The target was a Tc1-like transposase DDE domain-containing protein from Cyanophyceae. Its binding site combined a hydrophobic patch, formed by strands and helices, with a positively charged stretch nearby.

Target sequence: MQKQRVEFWQLVQGILAKDLIFIDESGVNLSMVRLFARSPKGQRAYGTRPQKRGKNVSLISAIGLKGLMATVSLLGTIDGLTFEAFVARKLVPKLWAGACVIMDNCSIHKAKEIEAMIQTAGARLIYLPPYSPDFSPIENCWSKIKNLLRSMAARSYPDLATAIENAFAQVSVEDLRGWFTHCCYCTSVD

Starting nanobody: EVQLVESGGGVVQPGGSLRLSCAASGFTFSPYYMSWVRQAPGKGPEWVSSIGGYGGNTLYADSVKGRFTISRDNSKNTLYLQMNSLRPEDTALYYCARDNVFSLDGGFDVSSQGTLVTVSS

The predicted pose of the binder on its target:
């Protein structure tokens, strides 16, 4: 565990902070936002995907030093197809050669298609060591987002979708710099 | 303009096979999660299968596992459903759909008109 944390720092110490991108998922606790307990309206006439729809809302976000790169919300839990869709549709179009994507090493992140898509964009993928939330600036981002959502009076799923967009709009470049500095990725001075 | 156009439906005997195709146009096909949905006469829509944008992940309804195979060719912007060991209960209008994965309504955002598959002796 300590060895894997040291090895991670050795991998990233030669990478400019501006080239680091952190991806993570988080759930919205329904008691936190006081939604009335009901399924979303507006099932389409052509049907819906089965059984992934639960009442819970999940978020996926990607952050970098210079800005929020991508954020999505979805109904239900995140699975391999959902994560692949995020990487393909929201992340890869915003990558650049030399970017370094960092995420935890859970099973849905380790599909070979995920790494292949990132590498095709000229970027590389590095996994966080286990039990290392202190290495991830996106944990601070989740704390801010959840506090903002708790203060908002969303009472329906459309209101929650709007609240999520508004909460992420309040993530500033100053926040990101502070979070990256707190996690020791800003390396110009010690 | 976003369009999905399906083909390959028809009449087949029980135990037979058909291959459905769905041609996509008007959007960048490869990053999109795609699905097949069917609707039997007098019933609501039933999800059949889905495939990830770059082809690695597939998912099937229990009723079709082992008999149906979803695939795609991103160079041709085409989605496929190979249907083997067909049964009379597979009789339905089959259509393809682009999944709007990132919405709180959980629906498909584009679908084709549908092609009829009839399984009868």
């Amino acid at each position: 565990m300590q060895k894997q944390r040291v090895e991670f720092w050795q991998l990233v110490q030669g990478i400019l902070a501006k080239d680091l991108i952190f991806i993570d998922e988080s759930g919205v606790n329904l008691s936190m936002v006081r939604l009335f307990a009901r399924s979303p309206k507006g099932q389409r006439a052509y049907g819906t995907r089965p059984q992934k729809r639960g009442k819970n809302v999940s978020l996926i976000s990607a952050i970098g030093l210079k800005g929020l790169m991508a954020t999505v919300s979805l109904l239900g839990t995140i699975d391999g197809l959902t994560f692949e869709a995020f990487v393909a549709r929201k992340l890869v179009p915003k990558l650049w050669a030399g970017a370094c994507v960092i995420m935890d090493n859970c099973s849905i992140h380790k599909a070979k298609e995920i790494e292949a898509m990132i590498q095709t964009a000229g970027a590389r993928l590095i996994y966080l060591p286990p039990y290392s939330p202190d290495f991830s600036p996106i944990e601070n981002c989740w704390s801010k987002i959840k506090n903002l959502l708790r203060s908002m009076a969303a009472r329906s799923y459309p209101d929650l979708a709007t609240a999520i967009e508004n909460a992420f709009a309040q993530v500033s470049v100053e926040d990101l710099r502070g979070w990256f500095t707190h996690c020791c990725y800003c390396t110009s001075v010690d | 303009e976003v369009q999905l156009v399906e083909s390959g439906g028809g009449v087949v005997q029980p135990g037979g096979s058909l291959r459905l195709s769905c041609a996509a146009s008007g959007f960048t096909f490869s990053p999109y999660y795609m699905s097949w949905v069917r609707q039997a006469p007098g019933k609501g829509p039933e999800w059949v299968s889905s495939i990830g944008g770059y082809g690695g992940n597939t998912l099937y309804a229990d009723s079709v596992k082992g008999r149906f195979t979803i695939s795609r060719d991103n160079s041709k912007n085409t989605l496929y459903l190979q249907m083997n060991s067909l049964r009379p209960e597979d009789t339905a209008l089959y259509y393809c759909a682009r999944d709007n994965v990132f919405s709180l309504d959980g629906g498909f955002d584009v679908s084709s008109q549908g092609t009829l598959v009839t399984v009868s002796s």

Numbering runs sequentially along each chain, without an antibody scheme. All structures and outcomes here were computed, and none was measured in the laboratory.

## Step 1: L104A

The binder's L104, which lay against target V57, S73, L74, Y157 and A161, was shortened to alanine. The variant scored below the starting design, which remained the running best. It could not be placed reliably on the target, probably because alanine left this largely hydrophobic pocket underfilled.

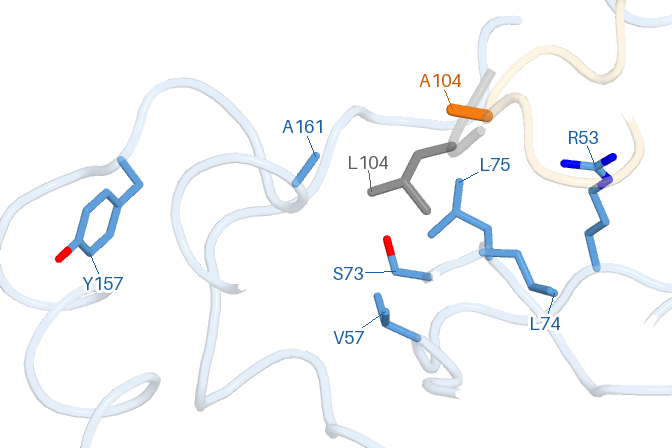
L104A, with the old side chain gray, the new one orange, and target residues including V57, L74 and Y157 blue. In every panel, a dashed line is a polar contact in that particular model; some don't hold up in repeat predictions, and the text doesn't count them.

## Step 2: V101E

Glutamate replaced the binder's V101, which touched target T82. Predicted binding was far stronger, and this became the running best. E101 kept the T82 contact, added a hydrogen bond to it, and formed a salt bridge with target K52. Binder S103 gained a backbone hydrogen bond to target S73, while binder F102 lost contact with target L74. Supplying an acid beside a basic loop likely drove the gain.

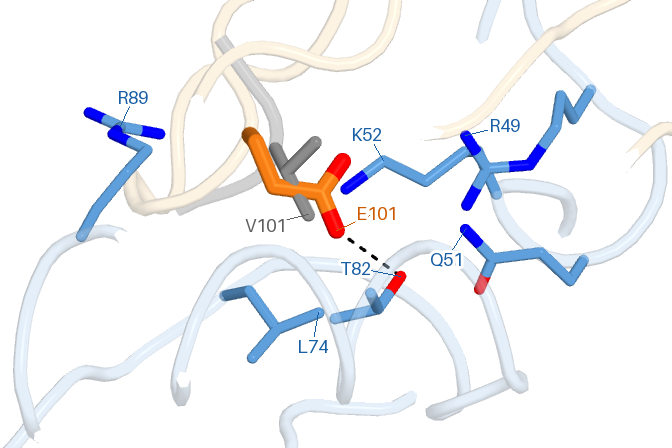
V101E with target R49, K52 and T82.

## Step 3: F102I

The binder's F102, nestled among target V72, A85, F86, R89 and K90, became isoleucine. The calculation strongly disfavored the edit and gave no dependable binding geometry. A smaller, branched side chain presumably could not cover the surface that the flat ring had.

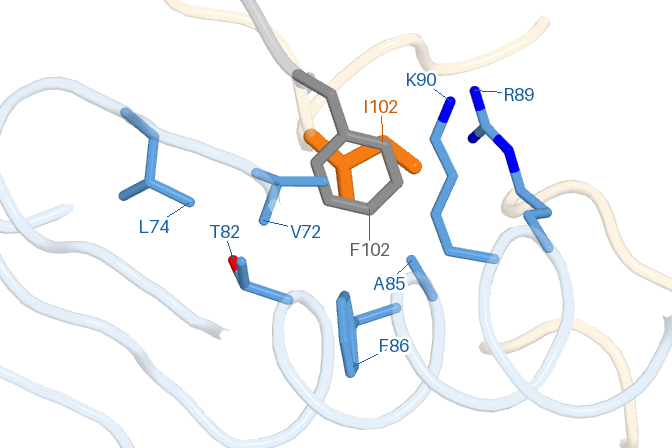
F102I among target V72, A85, F86, R89 and K90.

## Step 4: S103D

Aspartate was substituted for binder S103, whose backbone hydrogen-bonded to the backbone of target S73 and L75. The variant came out far behind the running best in the prediction. Its placement was uncertain, perhaps because a charged group was hard to accommodate so close to the target strand.

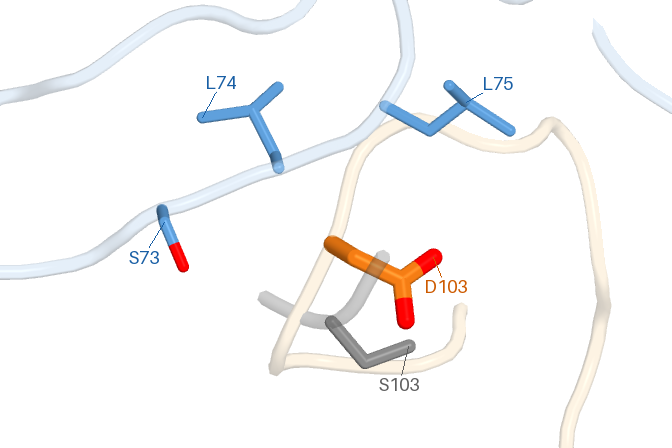
S103D laid onto the earlier design's pose, beside target S73, L74 and L75.

## Step 5: S103Y

The same serine, paired with target S73 and L75, was next changed to tyrosine. This scored far below the running best, with no trustworthy model of the complex. Since a charged and an aromatic replacement both fared badly, the backbone pairing may leave room only for a small side chain.

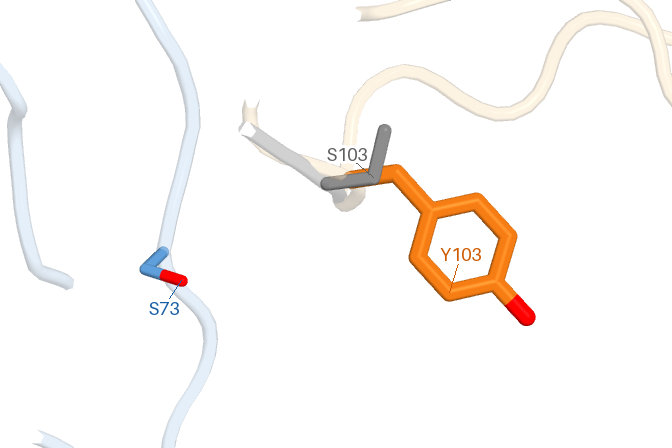
S103Y with target S73.

## Step 6: P31L

Binder P31, resting on target A88 and R89, was exchanged for leucine. The calculation favored the edit, and it joined V101E in the running best. L31 touched the same residues, and binder Y54 gained contact with target E113. Removing proline's backbone constraint may have let the binder's loops settle better against the helices.

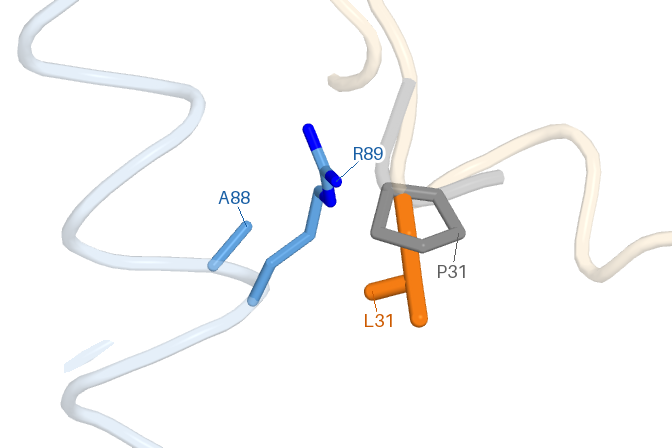
P31L beside target A88 and R89.

## Step 7: Y33A

The binder's Y33, which hydrogen-bonded to target R49 and leaned on both R49 and L81, was cut back to alanine. Predicted binding was stronger, so the edit was carried forward. A33 only grazed R49, but binder S50 now contacted that arginine and binder E101 reached target A85, although binder S103 lost its bond to target S73. The bulky ring may have hindered a closer fit despite its own contacts.

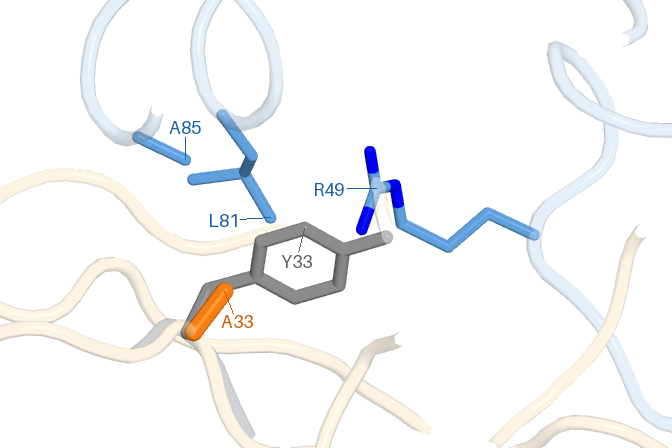
Y33A with target R49, L81 and A85.

## Step 8: G55S

Serine replaced binder G55, which lightly brushed target E84. The variant fell far behind the running best in the prediction. The binder shifted, leaving S55 in marginal contact with target K94. Binder L104 gained contacts, but W47 parted from target T48, N57 from target L81, and E101 from a salt bridge with target R49. The loop may depend on a backbone shape that glycine adopts most easily.

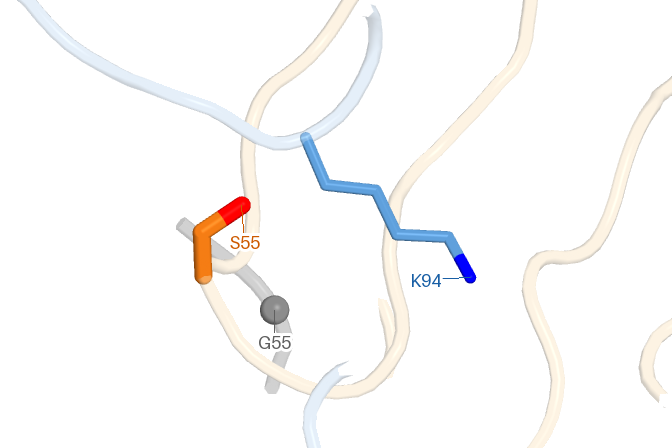
G55S near target K94, with the old binder laid onto the new pose.

## Step 9: Y32F

Binder Y32, lying against target R89, lost its hydroxyl in a change to phenylalanine. Predicted binding was about the same, and tyrosine stayed. F32 preserved the contact, suggesting that the hydroxyl contributed little.

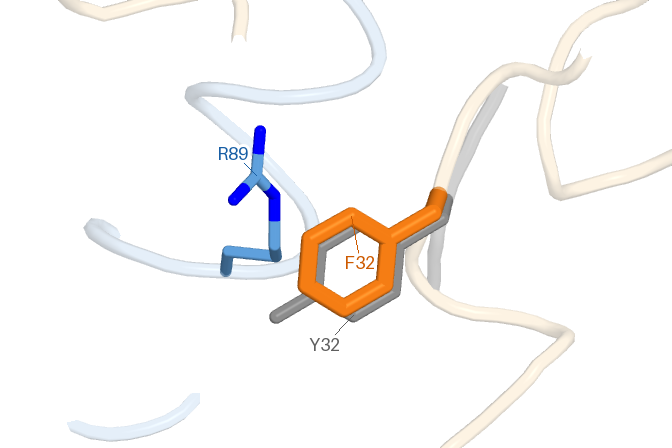
Y32F beside target R89.

## Step 10: Y54K

Lysine took the place of binder Y54, which made a backbone hydrogen bond to target E84 and covered target E113, A116 and M117. The edit was heavily disfavored by the calculation. In a shifted complex, K54 merely skimmed target P93, K94 and L95, while binder W47 and L104 lost target T48 and Y157, respectively. Despite the nearby glutamates, a positive charge apparently could not replace the ring's packing.

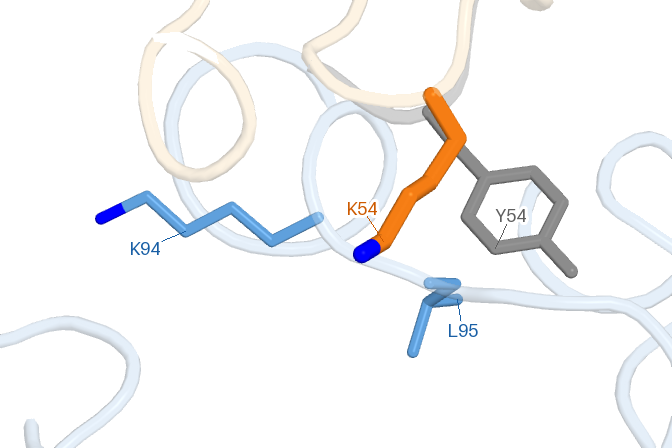
Y54K near target K94 and L95, with the old binder laid onto the new pose.

## Step 11: D99E

Binder D99, salt-bridged to target R49, was lengthened to glutamate. Predicted binding was far weaker than for the running best, and no reliable arrangement emerged. Because the charge was unchanged, the position probably requires aspartate's shorter reach.

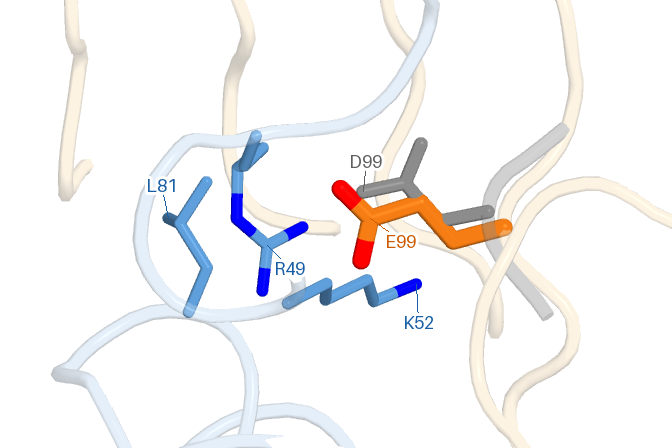
D99E laid onto the earlier design's pose, with target R49, K52 and L81.

## Step 12: Y54N

Binder Y54, with its ring against target E113, A116 and M117, became asparagine. The variant scored far below the running best and could not be positioned with confidence. Like lysine, asparagine lacks the broad aromatic face that this helix seemed to prefer.

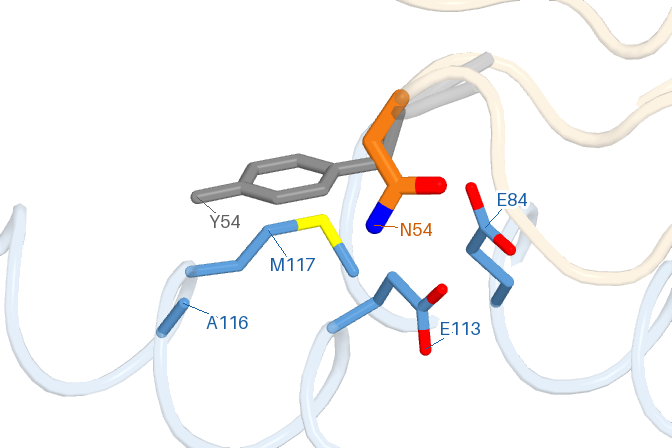
Y54N laid onto the earlier design's pose, with target E84, E113, A116 and M117.

## Step 13: L104W

Tryptophan replaced binder L104, by now surrounded by target V57, S73, L74, Y157, L160 and A161. The variant came out roughly level in the prediction, so leucine was retained. W104 kept those contacts, reached target I164 and formed hydrogen bonds with S73. The pocket appeared to need more bulk than alanine offered, but the contacts do not explain why tryptophan brought no gain.

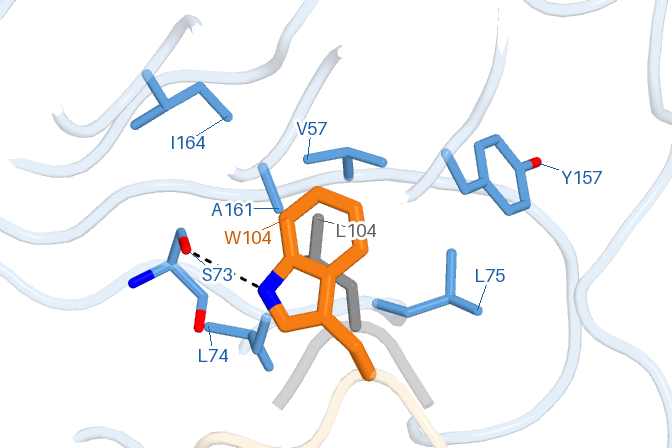
L104W among target V57, S73, L74, Y157, A161 and I164.

## Step 14: Y32Q

The binder's Y32, still alongside target R89, was changed to glutamine. This scored below the running best. Q32 hardly reached R89, and given that phenylalanine was tolerated, an aromatic ring against the arginine was likely what mattered.

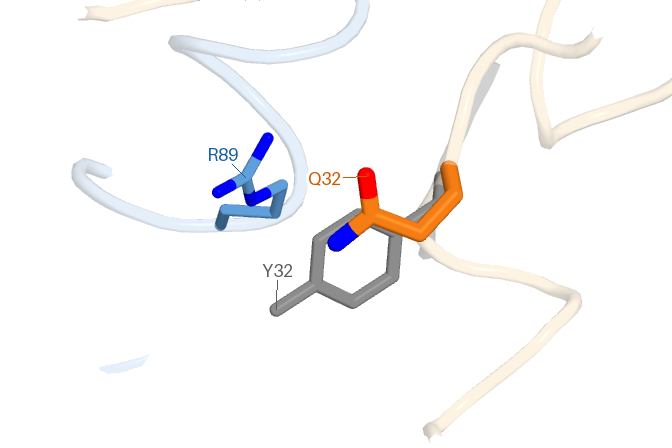
Y32Q beside target R89.

## Step 15: G52D

Aspartate was introduced at binder G52, which had only faint contact with target L81 and E84. Predicted binding was much weaker, with no well-defined complex. The new side chain may have crowded the interface, repelled E84, or both.

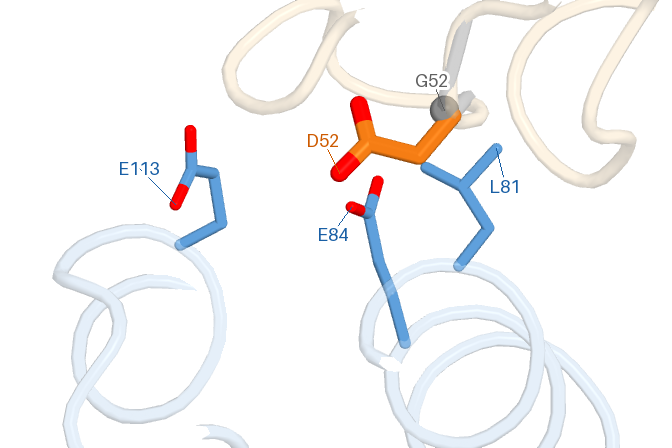
G52D laid onto the earlier design's pose, near target L81, E84 and E113.

## Step 16: G107R

Binder G107, just within reach of target T48 and K52, became arginine. The calculation strongly disfavored this edit. R107 only brushed target G47 and T48, binder W47 lost T48, and binder E101 lost its salt bridges to target R49 and K52. A large positive side chain plausibly disturbed the charge pairing along this basic loop.

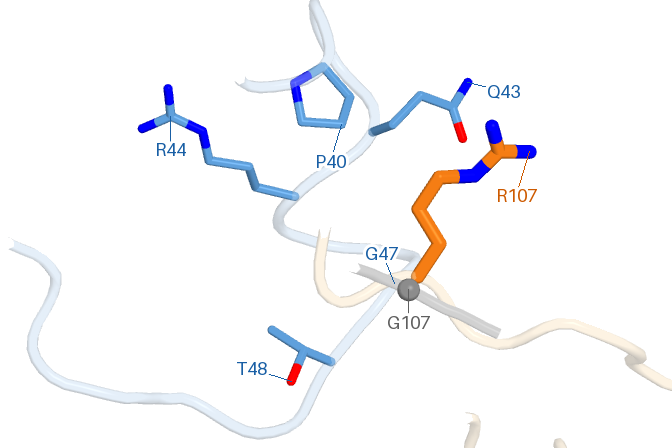
G107R with target P40, Q43, R44, G47 and T48.

## Step 17: Y54W

Binder Y54, bonded through its backbone to target E84 and touching target E113, A116 and M117, was enlarged to tryptophan. It scored about even with the running best and was not kept. W54 preserved these interactions and added target T120. Alongside lysine and asparagine, this suggested that an aromatic face mattered more than its exact size.

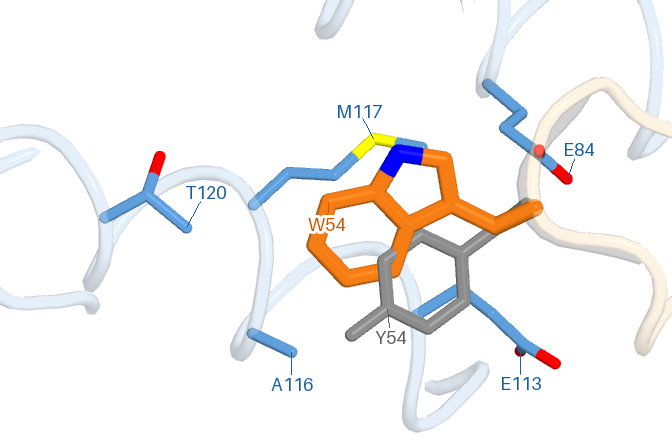
Y54W with target E84, E113, A116, M117 and T120.

## Step 18: F108P

Proline replaced binder F108, which sat against target G47 and T48. Predicted binding was essentially unchanged, and phenylalanine remained. P108 touched target Y46 instead, so the ring was probably not a major anchor.

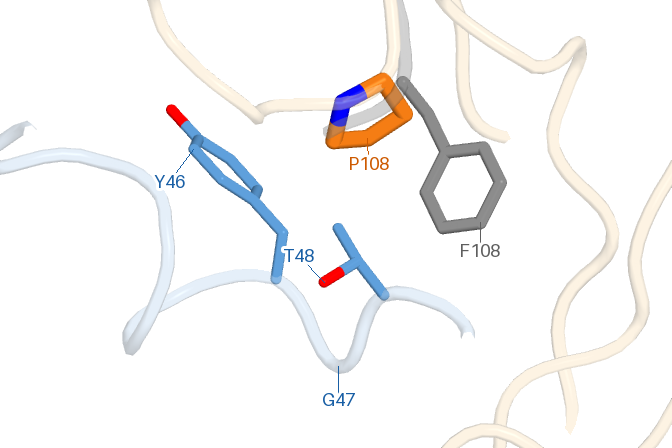
F108P beside target Y46, G47 and T48.

The best design overall carried P31L, Y33A and V101E, and its predicted binding was far stronger than that of the start, with a confidently modelled interface.

Final nanobody: EVQLVESGGGVVQPGGSLRLSCAASGFTFSLYAMSWVRQAPGKGPEWVSSIGGYGGNTLYADSVKGRFTISRDNSKNTLYLQMNSLRPEDTALYYCARDNEFSLDGGFDVSSQGTLVTVSS

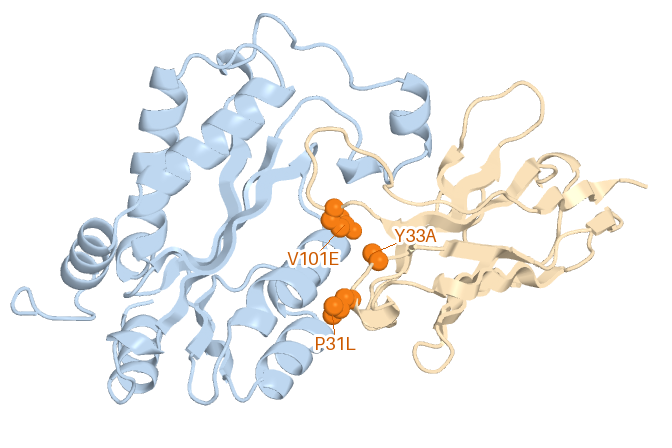
The final complex, with the target pale blue, the binder pale orange, and the side chains changed by P31L, Y33A and V101E as orange spheres.

For this target, the predictions favored acids facing the basic loop: aspartate at binder position 99 for target R49, and glutamate at 101 for R49, K52 and T82. They also favored phenylalanine at binder position 102 and leucine or tryptophan at 104 to fill the hydrophobic patch, with a small serine between them pairing its backbone with the target strand. Against the helices, the preferred binder residues were leucine at 31 and aromatic rings at 32 and 54, while alanine did better than tyrosine at 33.

The binder edits to avoid, by the same predictions, were lengthening D99, shrinking F102 or L104, enlarging S103, and trading the rings at 32 or 54 for nonaromatic polar side chains. Glycine was also favored over the one replacement tried at each of 52, 55 and 107, even though these residues made little contact themselves.